User: Which surface of the SpoIIAA-like protein from Salinimicrobium does this 71-residue minibinder cover?

Target: MARPLKTLELEFTVLEFFDNYVISQPREGELLAGKQVAALVEVCSDFYAEKNFVYLSYRVNDYNVNPTIYLNLNEVRNLAGIGVVSRKPSSLNMASFEKRFCKIPYEIFLDLDKALLWTQEVIEEKNKKADL

Starting binder: DPEVERLDREFYRYYQQSPKLDFYYRYLQRKKRRVKLLEKIGSKEAKLEIEDIKIIFREGVKLAKEKVAAQ

Model: It covers a helical face bearing the target's S90, N93, M94, F97, R100 and F101, and a neighboring stretch from V65 to L71. All structures here are computed, and each replacement's effect is inferred from a model's score for the interface, not measured.

From binder helix 2, F23 rests against target S90, N93 and M94. Binder Y24 and Y27 both meet target F97 and hydrogen-bond to the backbone of N93 and V65, respectively. From binder helix 3, D52, I55 and I56 gather around target T68, while E59, L63 and E66 reach target R100. This is the initial working design.

User: What does K62R do?

Model: Predicted binding stays about the same. On binder helix 3, lysine only grazes target R100, and arginine does likewise with the same charge. The working design keeps K62.

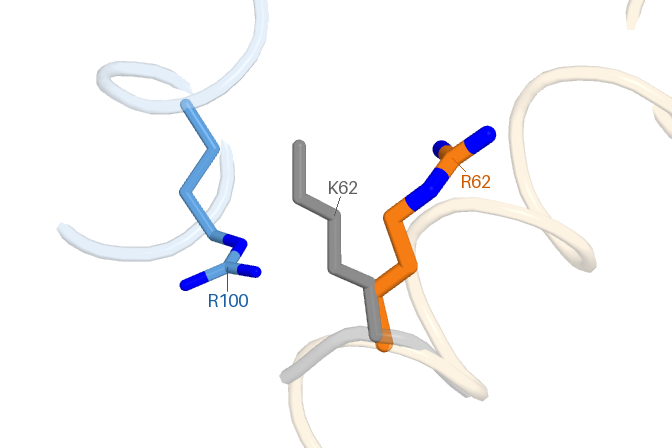
Binder K62R beside target R100, with the old side chain in gray, the new one in orange and the target in blue. Here and below, any dashes link polar atoms that lie close in one sampled model; a bond that most other predictions lack is treated as absent in the text.

User: What about Y24H, Y27W, I55Q and L63E together?

Model: This variant is predicted to bind far worse. It replaces both tyrosines that hydrogen-bond to the target backbone, and puts polar groups where I55 met target T68 and L71 and where L63 met F97 and R100. The binder cannot be placed reliably, so its new contacts are unknown and no single replacement can be blamed.

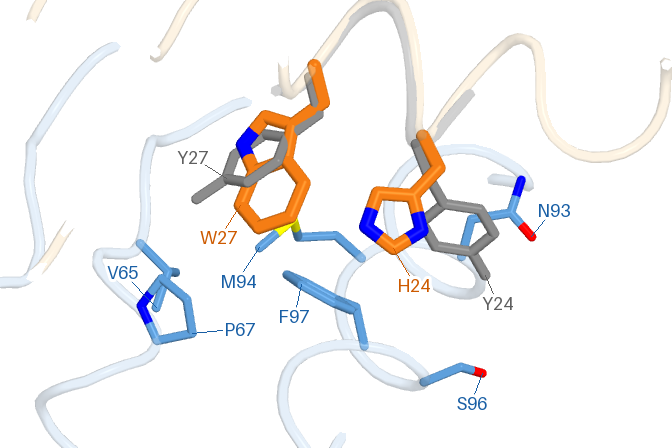
Binder Y27W and Y24H, overlaid on the working design's pose near target V65, N93, M94 and F97.

User: And Y24E, I56L, E59T and K62E?

Model: Computed binding drops steeply. In the working design, Y24 lies against target N93 and F97, I56 against P67, T68 and F97, and E59 forms a salt bridge with R100. Disturbing several neighbors of F97 at once may be the cause, but the variant has no dependable bound structure to confirm it.

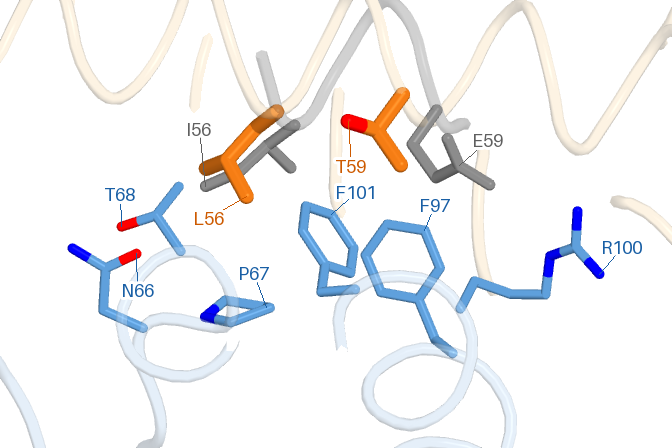
Binder I56L and E59T with target P67, T68, F97, R100 and F101.

User: How do F23I, I56M, E59V and L63R fare?

Model: The combination is far inferior by the score, and its placement is uncertain. The binder loses the ring that covered target S90, N93 and M94. It also loses an acid paired with target R100 and gains a positive charge nearby, which could be repulsive, though these effects cannot be separated.

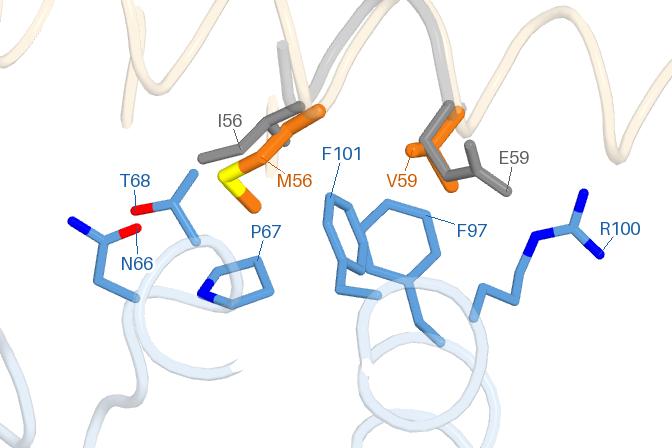
Binder I56M and E59V, overlaid on the working design's pose near target P67, T68, F97 and R100.

User: What happens with I56R alone?

Model: Predicted binding is much weaker. Isoleucine sits among target P67, T68 and F97, whereas with arginine no clear binding arrangement emerges. A long, charged side chain probably fits poorly between proline and phenylalanine rings, where it would shed water without finding an opposite charge.

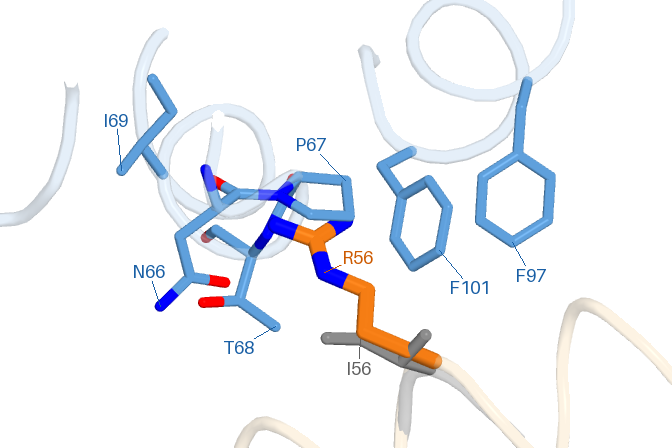
Binder I56R, overlaid on the working design's pose near target P67, T68 and F97.

User: And E59D?

Model: It is predicted to bind far worse. The binder's glutamate lies along target F97, R100 and F101 while forming its salt bridge with R100, and the aspartate variant cannot be positioned with confidence. Aspartate keeps the charge but is one methylene shorter, which suggests that reach matters. Its lower tendency to form helices may also contribute.

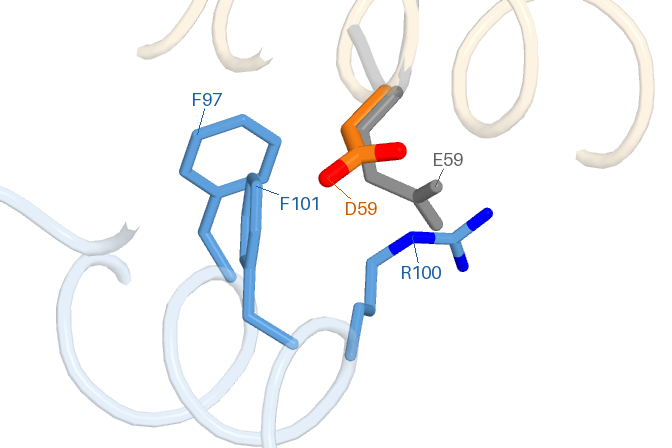
Binder E59D, overlaid on the working design's pose near target F97, R100 and F101.

User: What does D52L change?

Model: Computed binding goes down. Binder D52 hydrogen-bonds to target N66 and leans against T68. Leucine keeps the T68 contact, but its side chain cannot hydrogen-bond, a likely cost beside these polar residues. D52 stays.

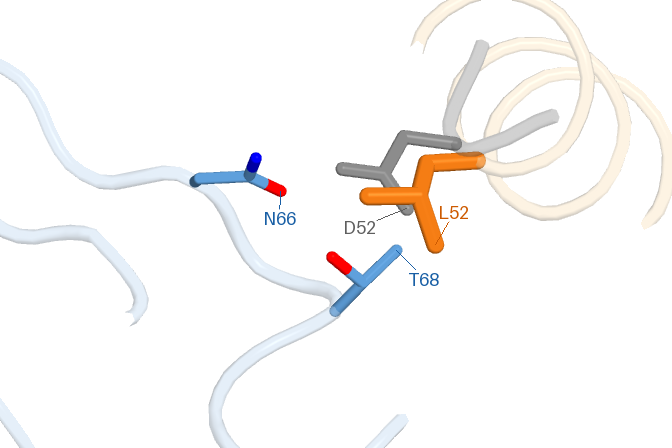
Binder D52L with target N66 and T68.

User: How about F23Y, Y27Q, I56V and E66S?

Model: Together they make predicted binding much weaker, with no trustworthy complex to inspect. They remove the binder ring that met target M94 and F97 and an acid paired with R100, and alter the side chains facing S90 and P67. The result belongs to the group and says little about any one member.

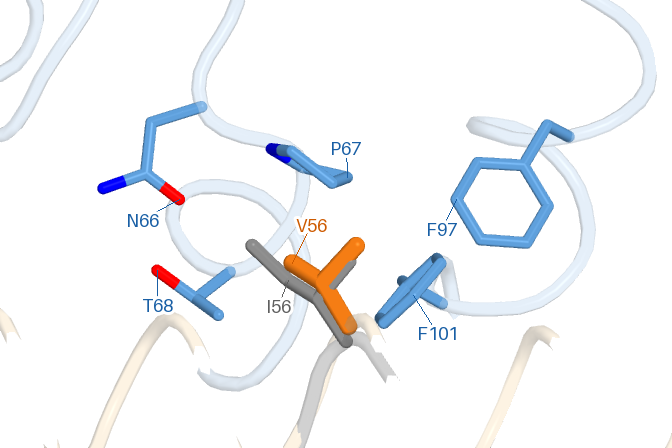
Binder I56V from this variant, overlaid on the working design's pose near target P67, T68 and F97.

User: What about D52Y, I56K, E59F and K62N?

Model: By the score, this variant is far inferior. The binder gives up the acids that bonded to target N66 and R100, and position 56 again brings a charge toward P67 and F97. That echoes the single replacements at 52, 56 and 59, although the new contacts remain unresolved. The working design is still the starting sequence.

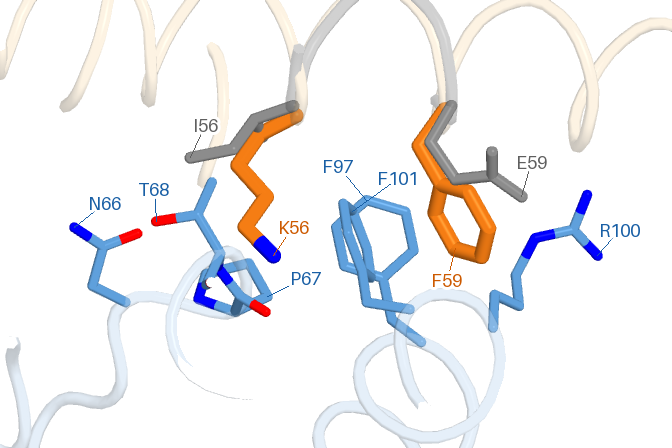
Binder E59F and I56K, overlaid on the working design's pose near target P67, F97, R100 and F101.

User: What does I56V do alone?

Model: It is predicted to bind better and becomes the working design. Valine keeps the contacts with target P67 and F97 and drops the one with T68. It is nonpolar and beta-branched like isoleucine but a carbon smaller, so it may fit this spot more comfortably. The earlier variant containing I56V therefore seems to have suffered from its other replacements or from the combination.

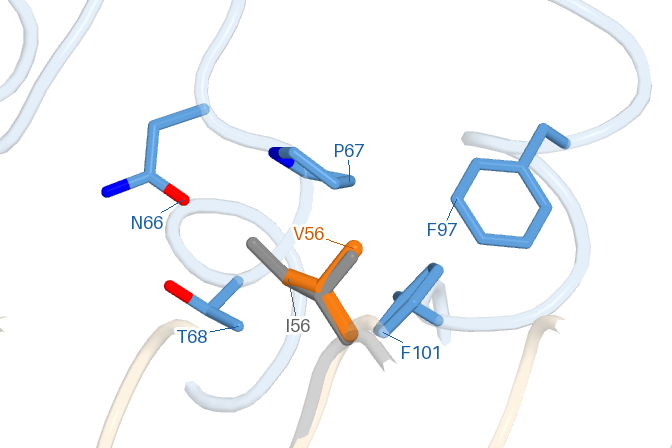
Binder I56V with target P67, T68 and F97.

User: And F23Y, Y24K, E59L and E66R?

Model: Computed binding falls sharply, so the working design stands. Binder E59 and E66 both formed salt bridges with target R100, which neither leucine nor arginine can do, and lysine removes the Y24 ring from beside N93 and F97. These are plausible causes only, since the model finds no convincing way to seat the variant.

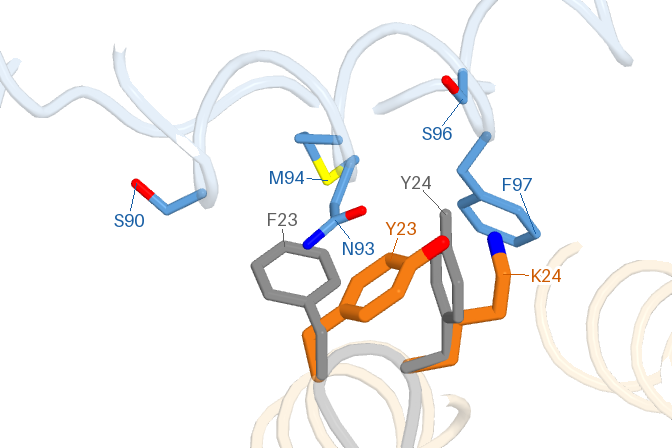
Binder F23Y and Y24K, overlaid on the working design's pose near target S90, N93, M94 and F97.

User: What comes of D22P, F57L, G60L and L63F?

Model: Predicted binding is stronger, and all four replacements join V56 in the working design. On binder helix 3, G60 hardly reached target F97, while leucine supplies a nonpolar side chain that settles against the ring. F63 meets target F97 and R100 as leucine did, now with an aromatic face, a type of surface that suits both phenylalanine and arginine. Meanwhile, binder Y24 and Y27 lose contact with F97.

Binder positions 22 and 57 make no consistent target contact before or after. Better coverage of F97 by helix 3 is a reasonable explanation, but none of the four is tested alone.

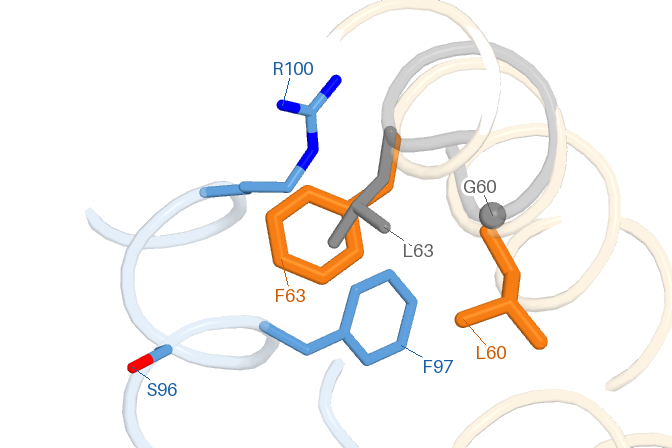
Binder L63F and G60L with target S96, F97 and R100.

User: How does D52E compare?

Model: It is about level by the score. In the current working design, D52 only brushes target N66 and T68. The longer glutamate makes a hydrogen bond to N66, but binder I55 loses its contact with T68. The gain and loss may offset each other, and D52 is retained.

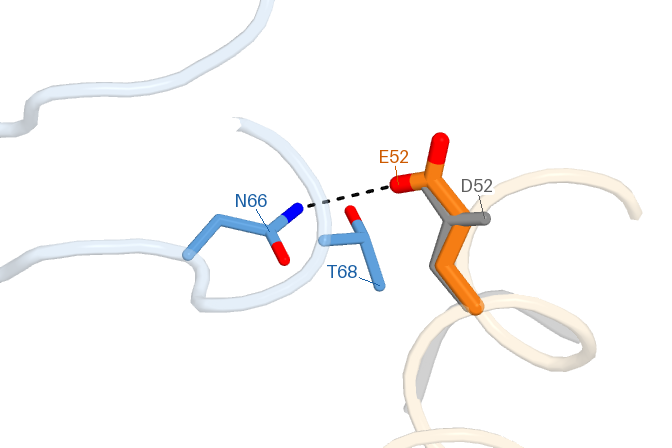
Binder D52E with target N66 and T68.

User: What about E66P?

Model: The variant is predicted to bind far worse and is set aside. The salt bridge from binder E66 to target R100 disappears, proline makes no lasting contact in its place, and binder E59 no longer lies snugly against R100. Proline also lacks the backbone hydrogen used in helical bonding, so the cost could come from distorting helix 3 as well as from losing the charge.

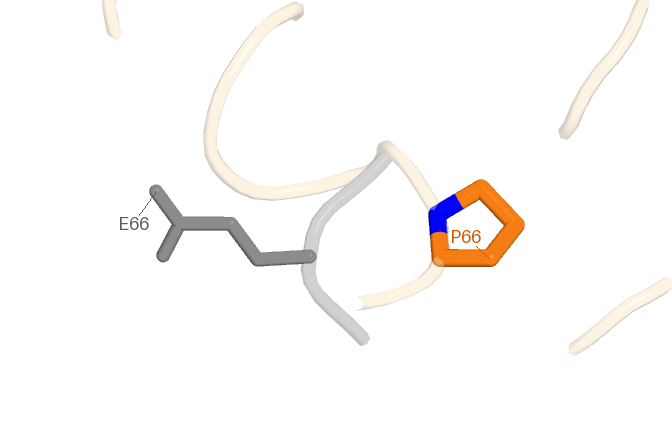
Binder E66P, with the old binder overlaid on the new pose and no target residue close enough to draw.

User: And Y27L, V56I, L60N and F63L?

Model: Predicted binding weakens greatly, and none is kept. Binder V56, L60 and F63 all touched target F97, and Y27 touched M94. The variant reverts 56 and 63, makes 60 polar and removes the ring at 27. Poorer nonpolar coverage of F97 would fit the result, but the bound arrangement is too uncertain to tell.

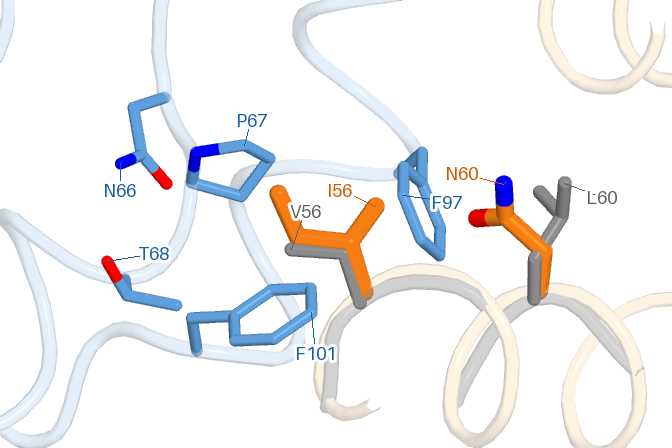
Binder V56I and L60N, overlaid on the working design's pose near target P67, T68, F97 and F101.

User: What does L28F do?

Model: It is inferior by the score, so L28 stays. Neither side chain at this helix 2 position contacts the target consistently. Elsewhere, binder F63 gains a contact with target S96 while I55 loses its contact with target T68. A small shift of the binder is possible, but the contacts do not clearly explain the decline.

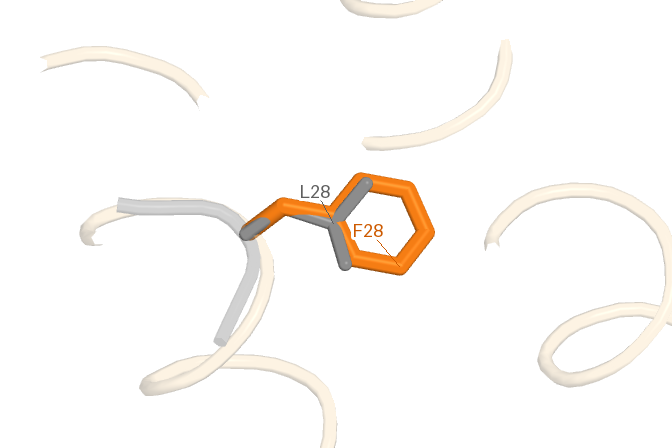
Binder L28F, with no target residue close enough to draw.

User: Which design is best overall?

Model: The one carrying D22P, I56V, F57L, G60L and L63F. It is predicted to bind far better than the start, and its interface is modelled with confidence.

Final binder: DPEVERLDREFYRYYQQSPKLPFYYRYLQRKKRRVKLLEKIGSKEAKLEIEDIKIVLRELVKFAKEKVAAQ

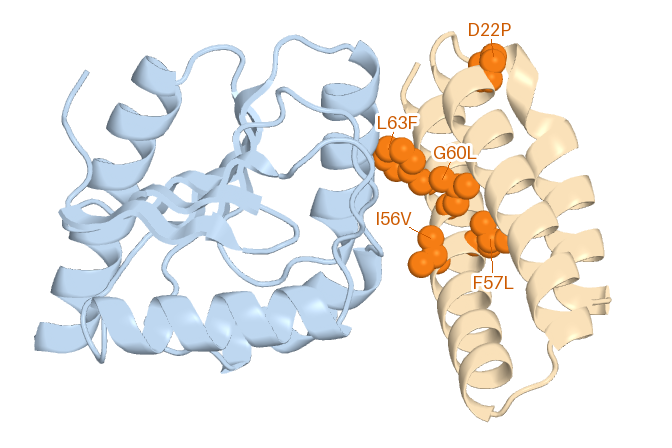
The final complex, with the target in pale blue, the binder in pale orange and the side chains that differ from the start as orange spheres.

User: What does this target want from a binder?

Model: The predictions favor nonpolar coverage of target F97 beside acidic partners for target R100. At binder position 56, compact valine against P67 and F97 is preferred to isoleucine and strongly to arginine. Binder L60 and F63 extend that coverage, though their support comes from a combined variant. Glutamates at 59 and 66 pair with R100, and at 59 the shorter aspartate is no substitute.

On binder helix 2, the best design keeps aromatic F23, Y24 and Y27 over target S90, N93 and M94, with Y24 hydrogen-bonded to the N93 backbone. These change only in groups, so their individual importance is uncertain. Binder I55 supplies a nonpolar contact with target T68, position 52 accepts either acid, and position 62 takes lysine or arginine.

The predictions argue against positive charge at binder position 56, shortening E59, proline at 66, leucine at 52 and phenylalanine at 28. They also disfavor replacing several established contact residues at once, as every such variant here has much weaker computed binding.